# Reading the interface of a minibinder for a DUF4019 protein

The surface this binder covers is part helix and part strand, with exposed hydrophobic side chains bordered by polar and charged ones. It belongs to a DUF4019 domain-containing protein from Gammaproteobacteria, and the binder is a helical miniprotein of 94 residues.

Target sequence: MKLKILISTILFLVSFESFAYQKEIDKFFKLYEEGRIVEAVDSIYSTNKWMSNKSDEIQNVKTQMQNLQTLVGEYHGKVKLGEESLEDRLTYISYLTMFERQPVRLEFVFYRPKDKWIIYSYSFDDNIDEELIDFSRKKIVGRMEGS

Starting binder: GPVTIEEAERLLERVSRREMDYPDFEAVQRAGERVLEQARDGSPELRERLEIQIAALRQALENRDSGDENQRQMLRIIARELLLSMLELLREAQ

Every structure and binding outcome here is a computed prediction, with no laboratory measurement behind it. Each candidate is made from, and compared with, the working design, meaning the best one so far.

## 1. R18G+Q59Y+N70S

Q: The binder's loop residue Arg18 forms salt bridges with target Asp126 and Glu130, and Gln59 in helix 3 grazes target Thr63 and Asn67. Asn70 in helix 4 hydrogen-bonds to the target backbone at Tyr122 and Phe124. What happens when all three change?

A: The combination is computed to be strongly unfavorable and is dropped. No reliable pose emerges. Lost charge pairing and backbone bonding are plausible causes, but no single substitution can be blamed.

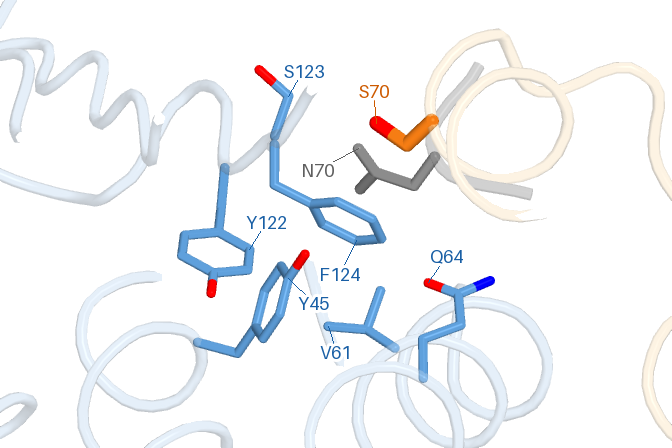
N70S overlaid on the earlier pose near target Tyr122 and Phe124, with the old side chain gray, the new one orange and target residues blue. Only one of the repeated predictions is pictured each time, with dashes for its possible hydrogen bonds; the description keeps to bonds found in a majority of the models.

## 2. N70V

Q: Besides bonding to backbone, binder Asn70 rests against target Ser123 and Phe124. How does valine, similar in size, compare?

A: Valine is computed to be highly unfavorable, so the starting design stays. The binder cannot be placed with confidence, probably because valine's side chain cannot hydrogen-bond to the target strand.

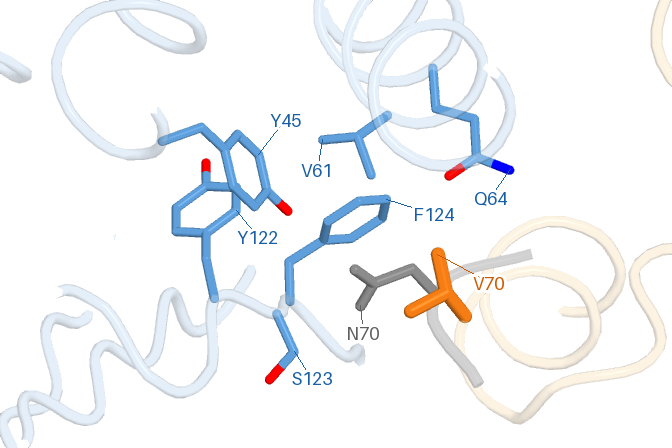
N70V beside target Tyr122, Ser123 and Phe124.

## 3. S16R

Q: Ser16, in binder helix 1, just reaches target Glu130. What does arginine do here?

A: This substitution is computed to be favorable and enters the working design. Arg16 only brushes target Asn127 and Glu130, but binder Arg80 gains a salt bridge to target Asp126, and binder Glu81 a hydrogen bond to target Gln102. Positive charge likely suits this acidic patch.

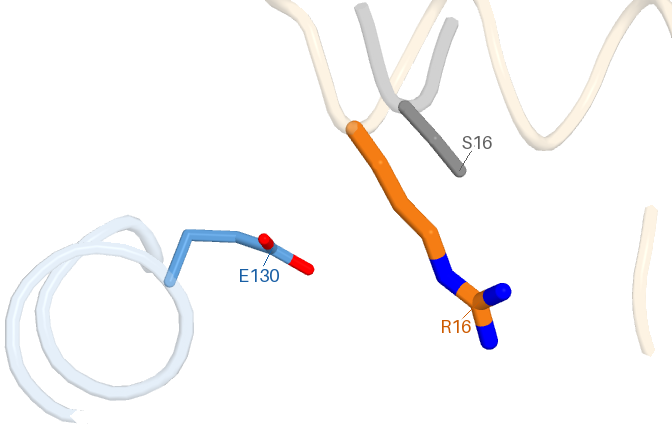
S16R near target Glu130.

## 4. N70W

Q: What if binder Asn70, bonded to the backbone of target Tyr122 and Phe124, becomes tryptophan?

A: The change is computed to be unfavorable, and asparagine stays. Trp70 adds packing against target Val61 and Met65 and keeps the Tyr122 bond, but gives up the bond to Phe124. Although binder Gln73 picks up that backbone, binder Arg18, Gln71 and Glu81 lose hydrogen bonds, suggesting that the bulky ring unsettles the wider interface.

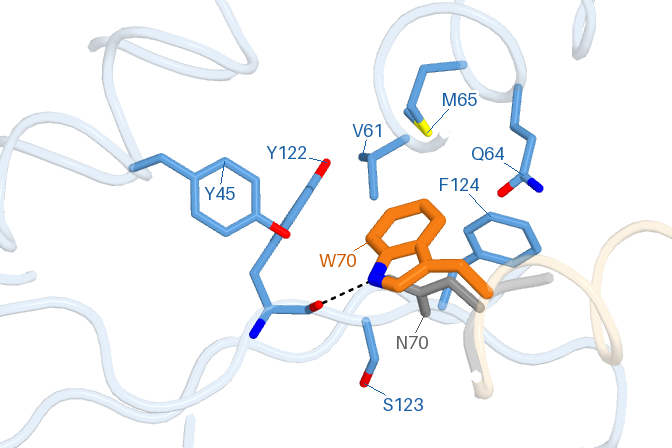
N70W among target Val61, Met65, Tyr122 and Phe124.

## 5. R76Y

Q: Arg76, in binder helix 4, lightly touches target Asp126. How does tyrosine fare?

A: Computed to be favorable, tyrosine is carried forward. It touches Asp126 just as lightly, so the contacts do not explain the gain.

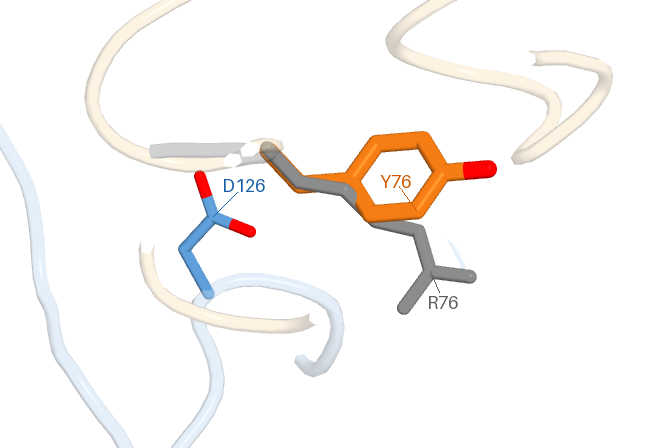
R76Y near target Asp126.

## 6. R16I

Q: In the current model, binder Arg16 forms salt bridges with target Asp129 and Glu130. What follows from isoleucine?

A: The result is computed to be strongly unfavorable, and Arg16 remains. No dependable pose is found. A hydrophobic side chain probably makes a poor neighbor for these carboxylates.

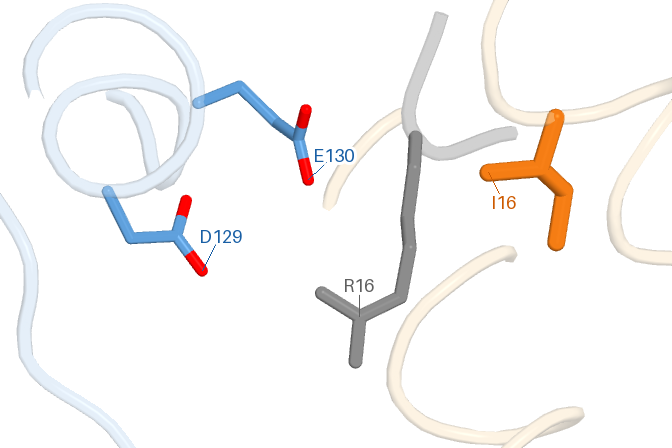
R16I overlaid on the earlier pose beside target Asp129 and Glu130.

## 7. R18E+I52H+M74R

Q: Binder Arg18 pairs with target Asp126, Ile52 in helix 3 grazes target Thr70, and Met74 in helix 4 lies against target Gln64, Leu71 and Phe124. How does the trio of substitutions compare?

A: Together they are computed to be very unfavorable and are discarded. The model gives no convincing pose. Glu18 could repel Asp126, and Arg74 would push charge onto hydrophobic surface, though neither effect is isolated.

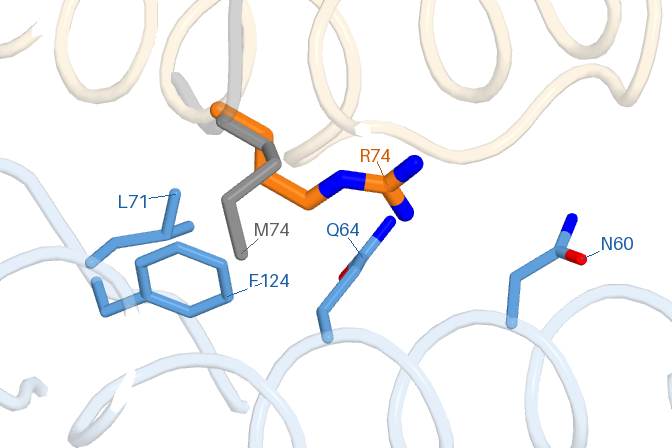
M74R overlaid on the earlier pose near target Gln64, Leu71 and Phe124.

## 8. I52A+A56V+I78A

Q: In binder helix 3, Ile52 skims target Thr70 and Ala56 skims target Leu71, which also meets Ile78 of binder helix 4. What comes of redistributing their bulk?

A: This set is computed to be strongly favorable and becomes the working design. Val56 sits against target Asn67, Thr70 and Leu71, while the new alanines keep their predecessors' contacts. Binder Gln53 now bonds to the Leu71 backbone, and binder Arg49 leans on target Arg101. Trimming the isoleucines may let helix 3 settle closer, but the credit belongs to the set.

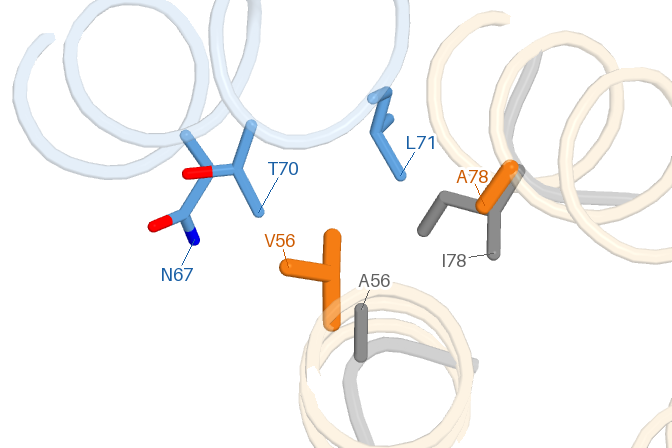
A56V+I78A against target Asn67, Thr70 and Leu71.

## 9. R16K+N63E+D68G

Q: Binder Arg16, Asn63 in helix 3 and Asp68 in a loop now make only glancing contact with target Glu130, Asn60 and Gln64, respectively. What does replacing them do?

A: The effect is computed to be about neutral, so the working design stands. Glu63 meets target Asn60 and bonds to Gln64, Lys16 stays near Glu130, and Gly68 has no lasting contact. Binder Gln59 and Ser66 also gain contacts, showing that added contacts need not improve predicted binding.

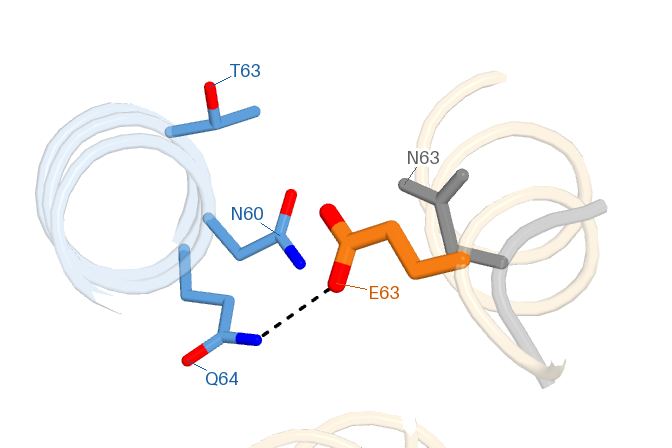
N63E near target Asn60, Thr63 and Gln64.

## 10. N70Y

Q: Binder Asn70 still bonds to the backbone of target Tyr122 and Phe124. What about tyrosine, a ring with a hydroxyl?

A: Tyrosine is computed to be unfavorable and is not kept. It reaches target Val61 and bonds to target Tyr45 and the Tyr122 backbone. Like tryptophan, it forfeits the Phe124 bond, which may outweigh those additions.

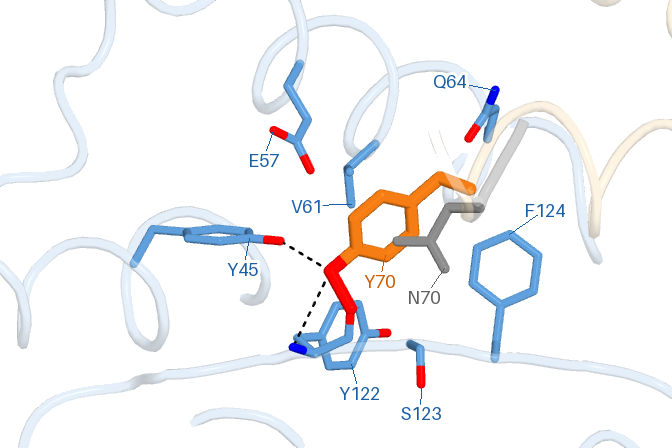
N70Y among target Tyr45, Val61, Tyr122 and Phe124.

## 11. V56M+Q71M+A78E

Q: Binder Val56 and Ala78 both contact target Leu71, while the binder's own Gln71, in helix 4, hydrogen-bonds to target Gln64. How do methionines and a glutamate fare?

A: They are computed to be highly unfavorable and are set aside. Met56 and Glu78 retain the packing partners, but Met71 loses the hydrogen bond. Binder Gln53 lets go of target Leu71, and binder Arg49 stops packing against target Arg101. Extra bulk, or charge beside the leucine, may pry the surfaces apart.

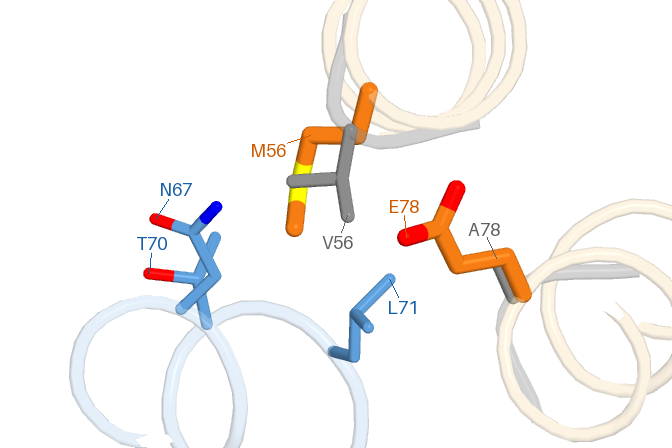
V56M+A78E beside target Asn67, Thr70 and Leu71.

## 12. N70Q

Q: Suppose the amide of binder Asn70, bonded to target Tyr122 and Phe124, moves one carbon farther out. What then?

A: Glutamine is computed to be roughly equivalent, and Asn70 stays. Gln70 keeps the Phe124 backbone bond without the Tyr122 bond. The aromatic substitutions do the reverse, which suggests that Phe124 is the more important partner, though their size may also count.

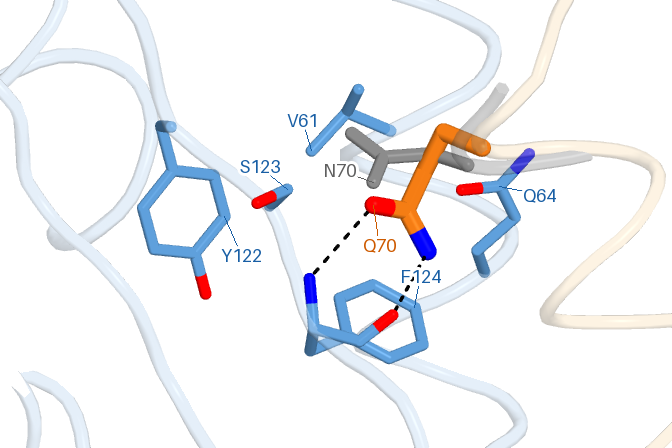
N70Q beside target Tyr122, Ser123 and Phe124.

## 13. E81Q

Q: Glu81, in binder helix 4, forms a salt bridge with target Arg101, bonds to Gln102 and contacts Leu71 and Val72. What happens without its charge?

A: Little difference is computed, and Glu81 is retained. Gln81 preserves the packing and hydrogen bond, so the salt bridge appears dispensable.

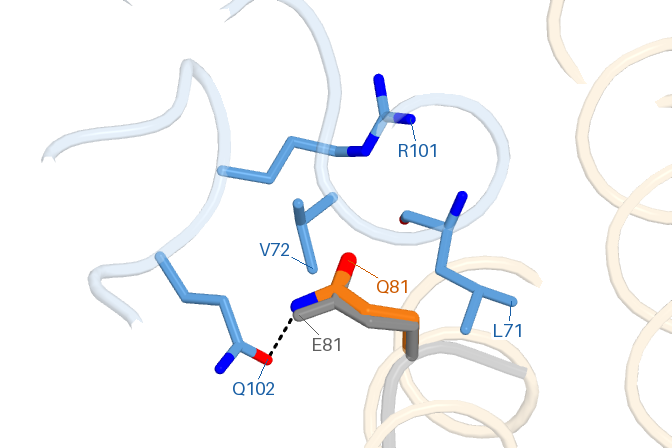
E81Q among target Leu71, Val72, Arg101 and Gln102.

## 14. R49K

Q: Arg49, in binder helix 3, lies against the similarly charged target Arg101. How does lysine compare?

A: The swap is computed to be unfavorable, leaving Arg49 in place. Lys49 keeps the like charge nearby but loses the packing. Binder Met74 also slips off target Asn67 and Leu71, although binder Glu88 gains a salt bridge to Arg101. Arginine's flat guanidinium may stack on another in a way lysine cannot.

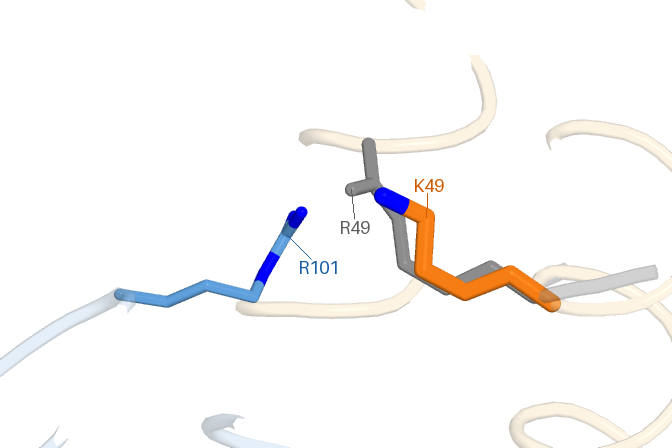
R49K next to target Arg101.

## 15. R49Y+S66Y+Y76N

Q: Binder Arg49 contacts target Arg101, Ser66 in helix 3 brushes target Asn60, and Tyr76 brushes target Asp126. What does this reshuffling of tyrosines bring?

A: The candidate is computed to be strongly unfavorable and goes no further. Tyr49 packs against and bonds to Arg101, but Tyr66 and Asn76 hold no steady contact. Binder Gln53 moves its backbone bond from target Leu71 to Thr70, hinting at a shifted fit whose cause cannot be singled out.

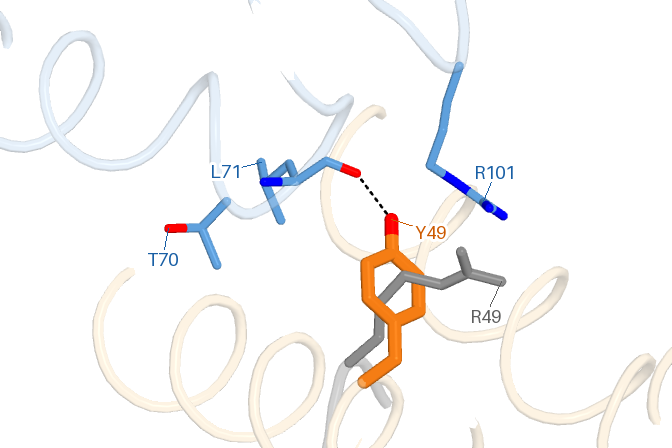
R49Y with target Thr70, Leu71 and Arg101.

## 16. Q71E

Q: Binder Gln71 hydrogen-bonds to target Gln64. What if it becomes an acid?

A: Glutamate is computed to be essentially neutral in effect and is not adopted. The bond persists, presumably because a carboxylate can also accept it.

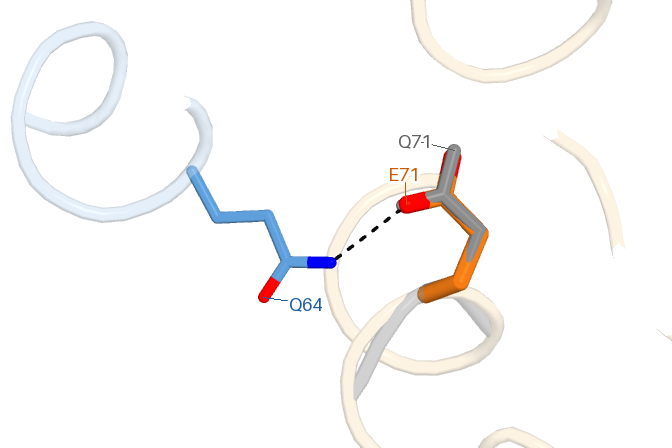
Q71E beside target Gln64.

## 17. D68N

Q: The binder's loop residue Asp68 grazes target Gln64. How does the matching amide fare?

A: The two are computed to be comparable, so Asp68 stays. Asn68 skims target Glu57 instead, consistent with a peripheral position.

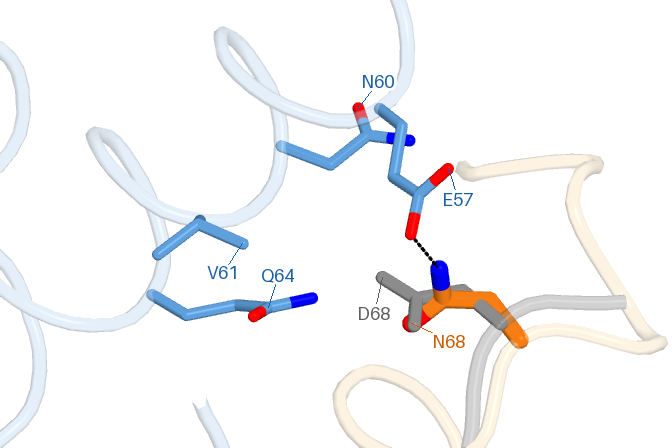
D68N near target Glu57, Asn60, Val61 and Gln64.

## What this target wants

The best design overall is candidate 8, carrying S16R+I52A+A56V+R76Y+I78A. It is computed to be far more favorable than the start, and its interface is predicted with confidence.

Final binder: GPVTIEEAERLLERVRRREMDYPDFEAVQRAGERVLEQARDGSPELRERLEAQIAVLRQALENRDSGDENQRQMLYIAARELLLSMLELLREAQ

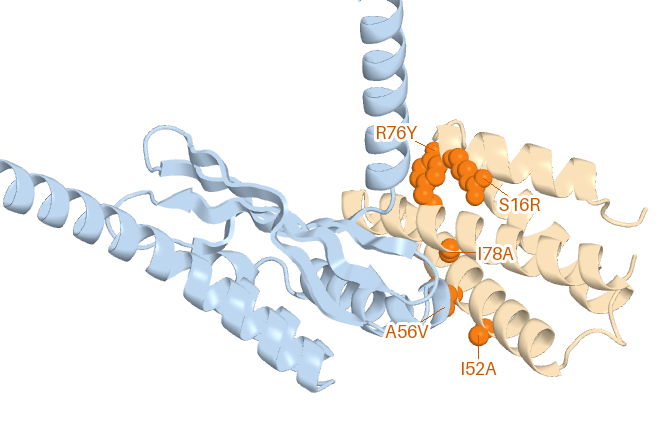
The final complex, with the target pale blue, the binder pale orange and side chains that differ from the start as orange spheres.

At the center, the predictions favor hydrophobic side chains of fitting size over target Leu71 and Phe124. Binder Met74 and Ile77 span both, and Val56 works in combination with small alanines at 52 and 78. They also favor an amide, asparagine or glutamine, at binder position 70, bonded to the target's Phe124 backbone.

Around the edge, they favor positive binder residues at 16, 18 and 80, facing target Asp126, Asp129 and Glu130. Binder Gln53 bonds to target backbone, and binder positions 71 and 81 keep their hydrogen bonds with either glutamine or glutamate. Arginine is preferred to lysine at 49, and tyrosine to arginine at 76.

In the binder, the predictions argue against valine or large aromatics at 70 and isoleucine at 16. With less certainty, since these come only in combinations, they also argue against removing Arg18 or placing charge at 74 or 78, beside target Leu71.